# Design review: a minibinder against immunity protein 50

The target was immunity protein 50 of a polymorphic toxin system from Burkholderiaceae, possibly a single domain of it. The binding site covered its C-terminal strand, a central strand with the loop and helix that follow, and a stretch near its N-terminus.

Target sequence: MNDLKAFNQFHDWYLDTIHVTKESETLMLCLYLQERRASVLFVGINRCAVQDFSLQNIVYRIEVLTHGTSHYEKAQQILAKTQRWADNQPGNIARLFSTCGAEIVVEFDSIEIALE

Starting binder, 65 residues: NTQKVTFDIDAEEDTLVRIYFARVGSDEILESEPAKPVNGKATVEVTLEASEDYGEIFEIEIVKL

Computed backbone of the complex, before any changes:
Amino acid sequence: MNDLKAFNQFHDWYLDTIHVTKESETLMLCLYLQERRASVLFVGINRCAVQDFSLQNIVYRIEVLTHGTSHYEKAQQILAKTQRWADNQPGNIARLFSTCGAEIVVEFDSIEIALE
Amino acid sequence: NTQKVTFDIDAEEDTLVRIYFARVGSDEILESEPAKPVNGKATVEVTLEASEDYGEIFEIEIVKL
């Protein structure tokens, strides 16, 4: 095992902000770990679901999913219960798995990330 | 069954950005081509291939030139 095995950029980071903007079609997640801050902005979103957001939200991992995986299919089942902004379908799904607190699934075009 | 995902990483123009990708439960490590920021953003495009169980997790490396 090498030290790159922890390819989970936000593992054990805390999530304190979820911000959905219809006009820009974006979902912003603000994350922190001690003194470090980051934002993850999903762009071109069409559907999203947030469950169990609380005062303590700890990220286990963020996965970018592809069609044909079991995680993709489970994420689609979650999104099937949500409303679409548009009738066409973006191709990408990401899922934030938590250690505790918020679980997030989002359908999107691209990702913007800022590490402070 | 392949998809492309665009990552736009905020970074200063005197840096080089690379993203490492891994599938959960796999020893396979993939790294992107390095990207130089333009107007404060480095664009990295990733091609995702279908796998049996898992998607991609990632790690971002920003290195000062």

All structures and binding outcomes described here were computed, not measured.

In the starting design, the binder's first strand paired with the backbone of target Ile111 and Ile113, while its fourth strand paired with target Val64 and Gln9. Each variant was built on the current lead, initially the starting design, and compared with it. Every replacement was in the binder.

## The first and fourth strands

Asp8 to Thr, in the first strand, probably tightened predicted binding, and the variant became the current lead. Both residues paired with the backbone of target Ile111 and Ile113 and lay against target Glu112. Threonine suits a β-strand and removes a negative charge beside that glutamate, either of which may have helped. Elsewhere, binder Tyr20 gained contact with target Phe7.

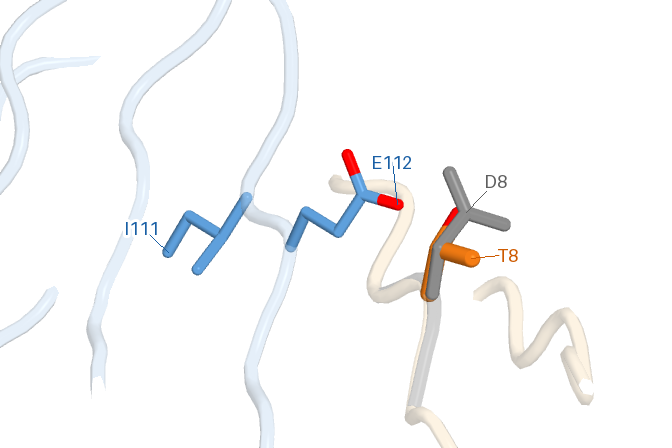
Asp8 to Thr beside target Ile111 and Glu112, with the old side chain gray, the new one orange and target residues blue. Here and below, any dashes link polar atoms that lie close in one sampled model; only those that persist from model to model count as bonds in the text.

With Val5 to Leu, also in the first strand, the binder likely ranked alongside the current lead, and valine was retained. Leucine kept the contacts with target Val64 and Phe108 and also reached target Asn92. The position appeared to accept a larger nonpolar side chain without rewarding it.

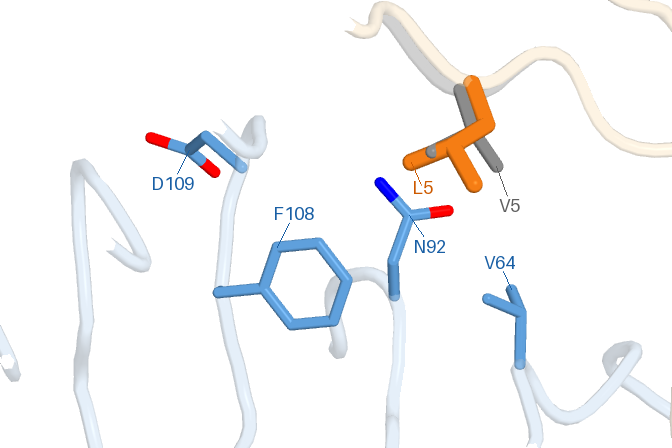
Val5 to Leu among target Val64, Asn92, Phe108 and Asp109.

For the Glu56 to Tyr variant, in the fourth strand, predicted affinity improved, and the replacement was carried forward. The backbone hydrogen bond to target Val64 persisted, and tyrosine added packing against target Thr66. A strand-favoring aromatic residue plausibly covered this surface better than a flexible, charged one.

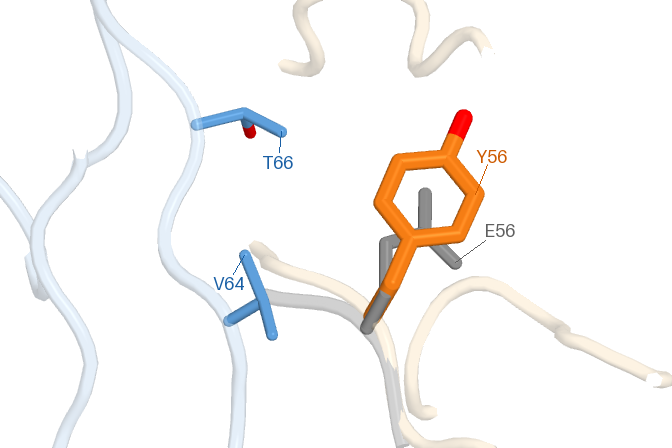
Glu56 to Tyr beside target Val64 and Thr66.

## The loop before the fourth strand

Ala50 to Gly probably left modelled binding just as tight, and was not kept. Alanine only grazed target Thr66 and His67, and glycine remained similarly peripheral while also brushing target Thr69. The methyl group seemed to contribute little.

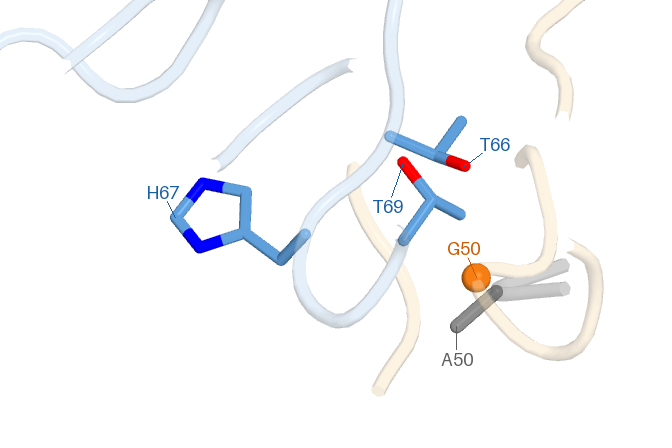
Ala50 to Gly near target Thr66, His67 and Thr69.

With Tyr54 to Phe, the binder likely ranked level with the current lead, which stayed unchanged. In that lead, tyrosine made only glancing contact with target Glu63, Thr66 and Thr69. Phenylalanine settled against target His71, but trading the hydroxyl for this contact brought no evident benefit.

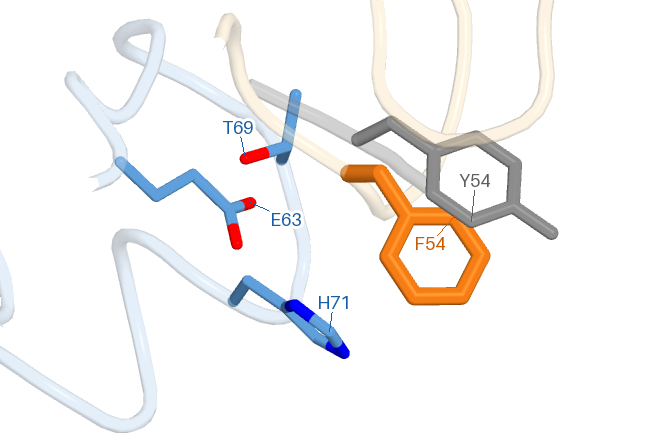
Tyr54 to Phe near target Glu63, Thr69 and His71.

## Around the target's C-terminal strand

For the Phe58 to Leu variant, in the fourth strand, predicted affinity declined, so phenylalanine stayed. Its ring had rested against target Gln9, Ile62, Val64 and Ile113. Leucine lost that packing and a backbone hydrogen bond to target Asn8, while still pairing with target Phe7 and Gln9. It was apparently too small to span this largely nonpolar patch.

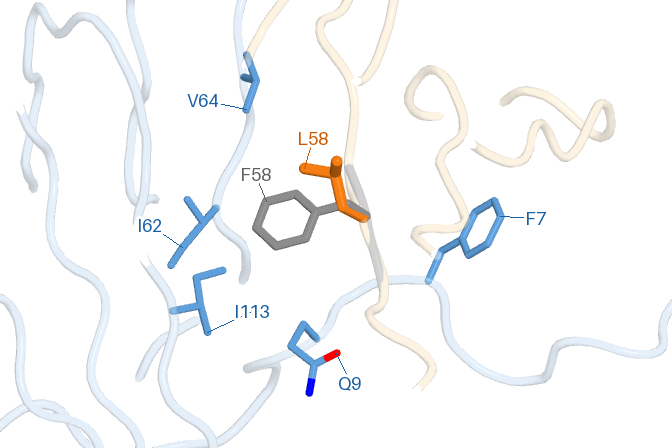
Phe58 to Leu among target Phe7, Gln9, Ile62, Val64 and Ile113.

Binder Phe7 to Gly, in the first strand, probably left predicted binding far weaker, and was rejected. The ring had packed against target Ile111 and Ile113, whereas glycine scarcely reached the former. Binder Val5 also lost contact with target Phe108. The cost likely reflected both lost hydrophobic burial and a more flexible pairing strand.

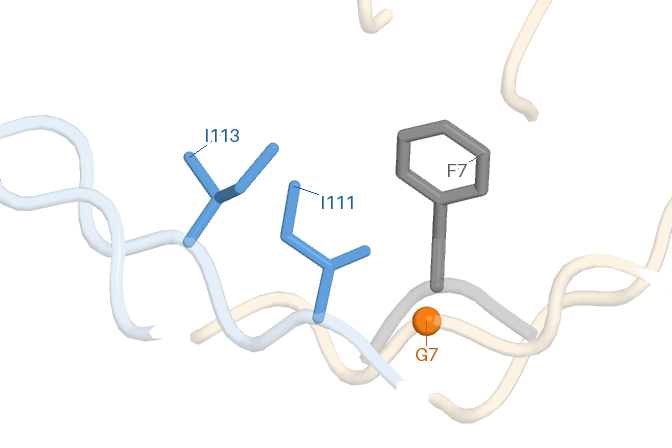
Binder Phe7 to Gly beside target Ile111 and Ile113.

With Thr8 to Trp, the binder likely ranked below the current lead, and threonine remained. Tryptophan preserved this position's backbone pairing and its contact with target Glu112, and also reached target Ser110. However, binder Asp10 now sat close to the like-charged target Glu112, and binder Phe58 lost its backbone bond to target Phe7. The bulky ring may have shifted the fit enough to outweigh its added contact.

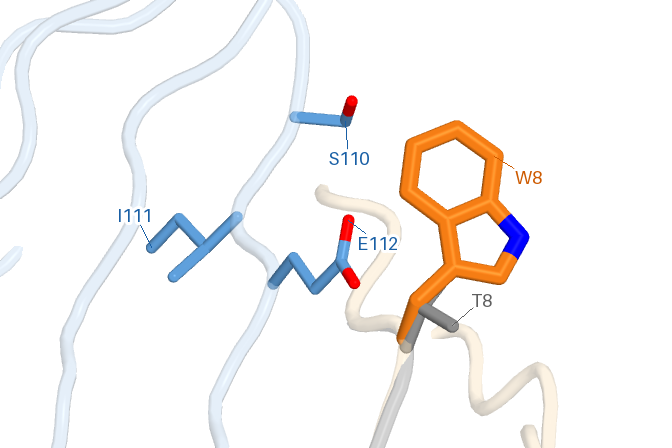
Thr8 to Trp beside target Ser110, Ile111 and Glu112.

## The loop edge and the second strand

For the Gly55 to Ala variant, in the loop before the fourth strand, computed affinity held steady, and glycine was kept. A backbone hydrogen bond to target Glu63 gave way to packing against the same residue, apparently an even exchange.

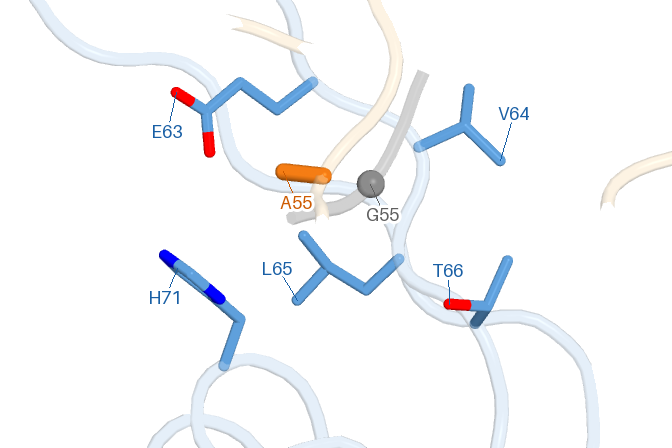
Gly55 to Ala near target Glu63, Val64, Leu65, Thr66 and His71.

Phe21 to Ile, in the second strand, probably loosened predicted binding, and was dropped. Neither residue had a persistent contact with the target, so the contacts did not explain the result. The ring may have supported the binder's own fold.

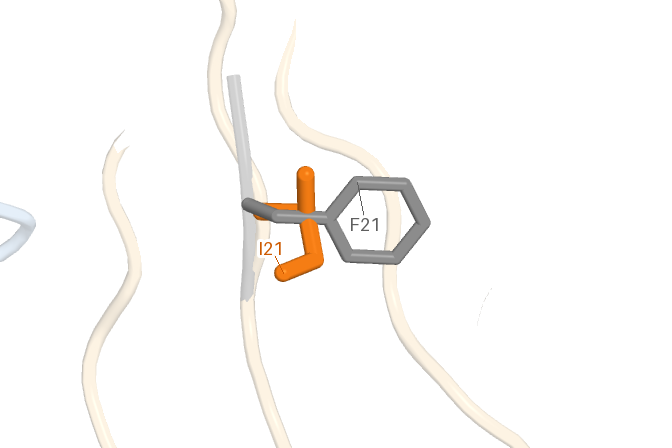
Phe21 to Ile, with no target residue close enough to be drawn.

With Ser51 to Thr, the binder likely ranked alongside the current lead, which retained serine. This loop residue had skimmed target Thr66, Gly68 and Thr69, and threonine made no lasting target contact. Those light touches appeared dispensable.

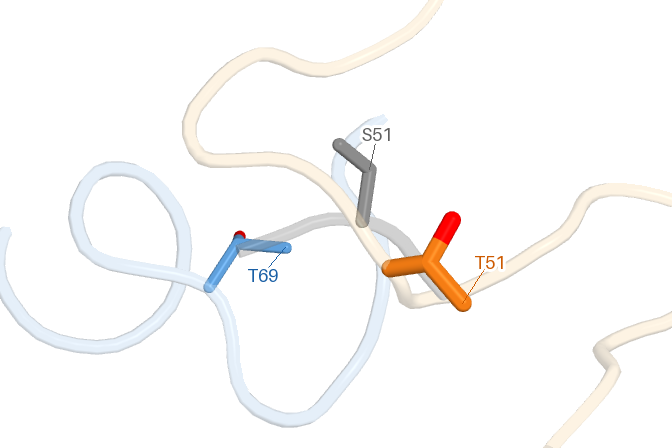
Ser51 to Thr near target Thr69.

## The pairing strands and the adjoining loop

For the variant combining Ser51 to Thr with Ile60 to Met, predicted affinity declined, and neither was adopted. Thr51 again stood clear of the target. In the fourth strand, Met60 kept isoleucine's backbone hydrogen bond to target Gln9 and its packing against target Gln9, Ile113 and Leu115, so the contacts offered no clear explanation. Because Ser51 to Thr alone had been neutral, methionine was the likelier cause, perhaps through its greater flexibility.

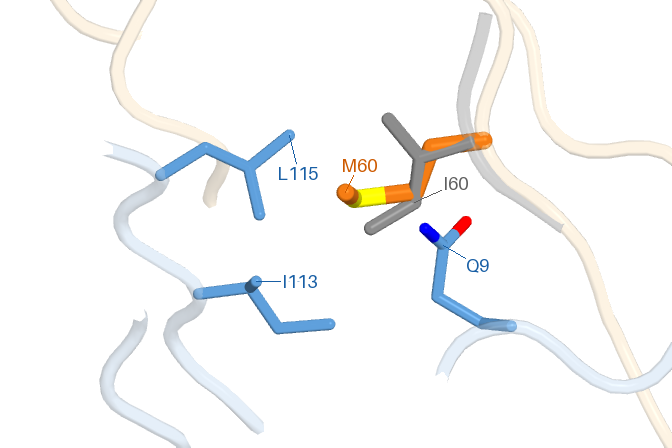
Ile60 to Met beside target Gln9, Ile113 and Leu115.

Val5 to Glu together with Tyr54 to Leu probably left modelled binding far weaker, and both were discarded. In the current lead, Val5 lay against target Phe108. Glutamate instead contacted target Val64 and hydrogen-bonded to target Asn92, while Leu54 met target His71. Placing a charge in nonpolar surroundings was a plausible cost, but neither replacement was tested alone.

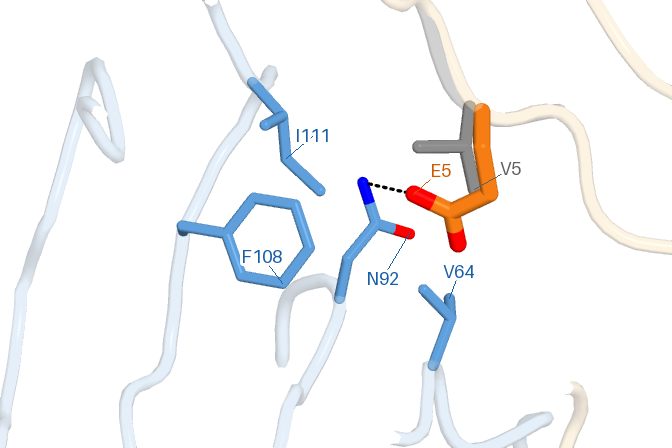
Val5 to Glu among target Val64, Asn92, Phe108 and Ile111.

## Over target Val64 and Thr66

With Tyr56 to Asn, the binder likely fell below the current lead, so tyrosine stayed. Asparagine kept the backbone pairing with target Val64 and added a side-chain hydrogen bond to that backbone, but lost the packing against target Thr66. Together with the earlier glutamate, this suggested that the position benefited more from a broad ring than from a small polar group.

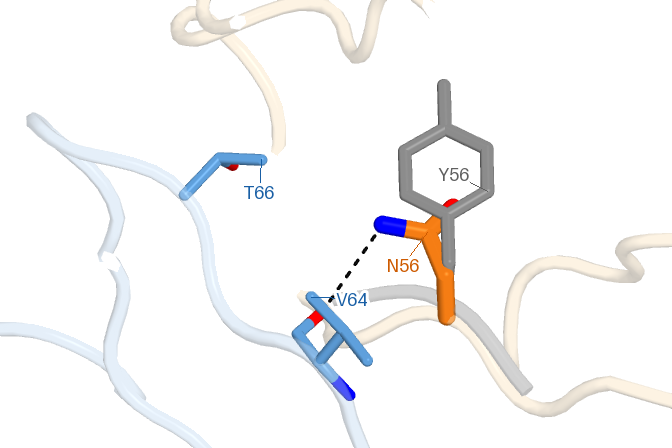
Tyr56 to Asn beside target Val64 and Thr66.

For the Leu48 to Glu variant, in the third strand, expected affinity held steady, and leucine was retained. Leucine had covered target Val64 and Thr66, whereas glutamate only brushed the latter. Binder Tyr56 shifted its packing from target Thr66 to Val64, which may have compensated.

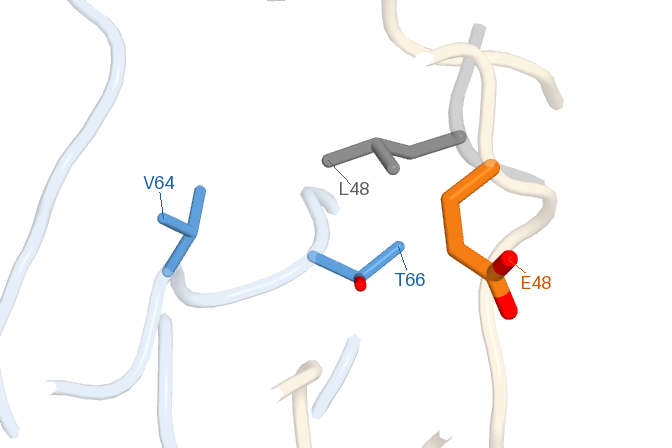
Leu48 to Glu near target Val64 and Thr66.

## The end of the first strand and the loop by target His71

Asp10 to Pro probably left predicted binding as tight as before, and was not kept. Proline, which lacks an amide hydrogen, lost the backbone bond to target Ile113, but stayed against target Ala114 and gained contact with target Glu112. The new packing or the removal of a negative charge may have offset the lost bond.

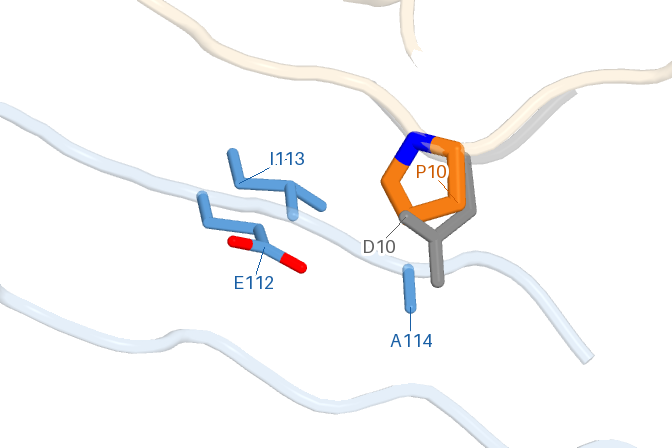
Asp10 to Pro beside target Glu112, Ile113 and Ala114.

With Asp10 to Lys and Tyr54 to Gly together, the binder likely ranked above the current lead, and both were carried forward. Lysine kept the backbone bond to target Ile113 and the contact with target Ala114. Glycine exchanged tyrosine's marginal contacts for a backbone hydrogen bond to target His71. A positive charge may have suited the neighborhood of target Glu112, although Lys10 formed no salt bridge, and glycine may have let the loop settle. Their contributions could not be separated.

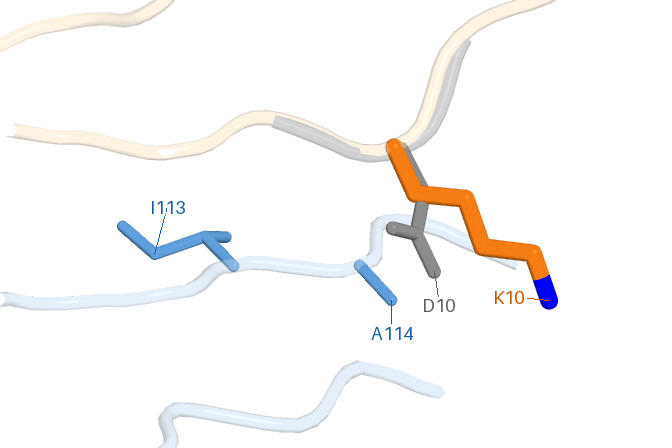
Asp10 to Lys beside target Ile113 and Ala114.

## Near the target's N-terminus

For the Ile29 to Ser variant, predicted affinity held steady, and isoleucine stayed. This loop residue had rested against target Asn2, Leu4 and Phe7, while serine only just reached target Asn2. New contacts from binder Ala22 and Ser26 to that asparagine may have made up the difference.

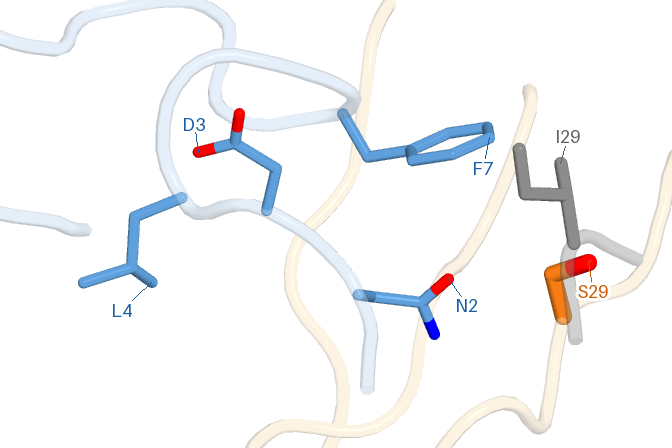
Ile29 to Ser near target Asn2, Asp3, Leu4 and Phe7.

Ala22 to Ser, in the second strand, probably left modelled binding unchanged, and was not adopted. Neither residue engaged the target consistently, so a small effect from this modest change was reasonable.

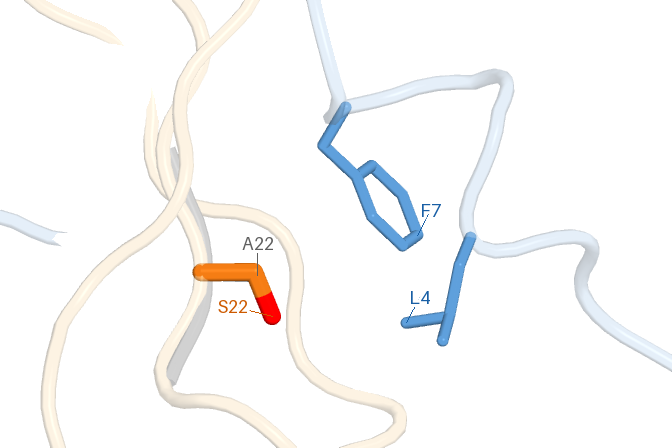
Ala22 to Ser with target Leu4 and Phe7.

## The whole interface

The best design overall carried Asp8 to Thr, Asp10 to Lys, Tyr54 to Gly and Glu56 to Tyr. It ranked far above the starting design in predicted binding, and its interface was modelled with confidence.

Final binder: NTQKVTFTIKAEEDTLVRIYFARVGSDEILESEPAKPVNGKATVEVTLEASEDGGYIFEIEIVKL

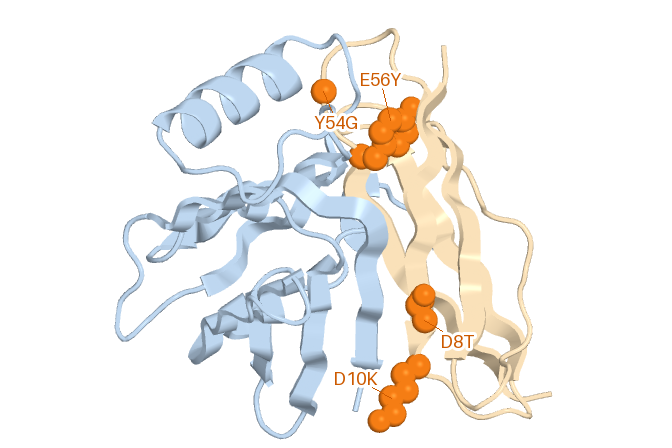
The final complex, with the target pale blue, the binder pale orange and the side chains that differ from the start shown as orange spheres.

The predictions favored a binder that paired its first strand with target Ile111 and Ile113 and its fourth with target Val64 and Gln9, backed by hydrophobic packing. Binder Phe7, Phe58 and Ile60 converged on target Ile113, with large aromatic rings favored at 7 and 58 and, less certainly, a β-branched side chain at 60. Among the other binder positions, the predictions preferred compact threonine at 8, tyrosine at 56 and phenylalanine at 21, away from the target. Valine or leucine served at 5, and Lys10 and Gly54 were favored as a pair.

Binder positions 22, 29, 48, 50, 51 and 55 tolerated the replacements tried. The changes to avoid, on these predictions, were removing the rings at 7, 21, 56 or 58, placing tryptophan or aspartate at 8, combining Glu5 with Leu54, and probably putting methionine at 60.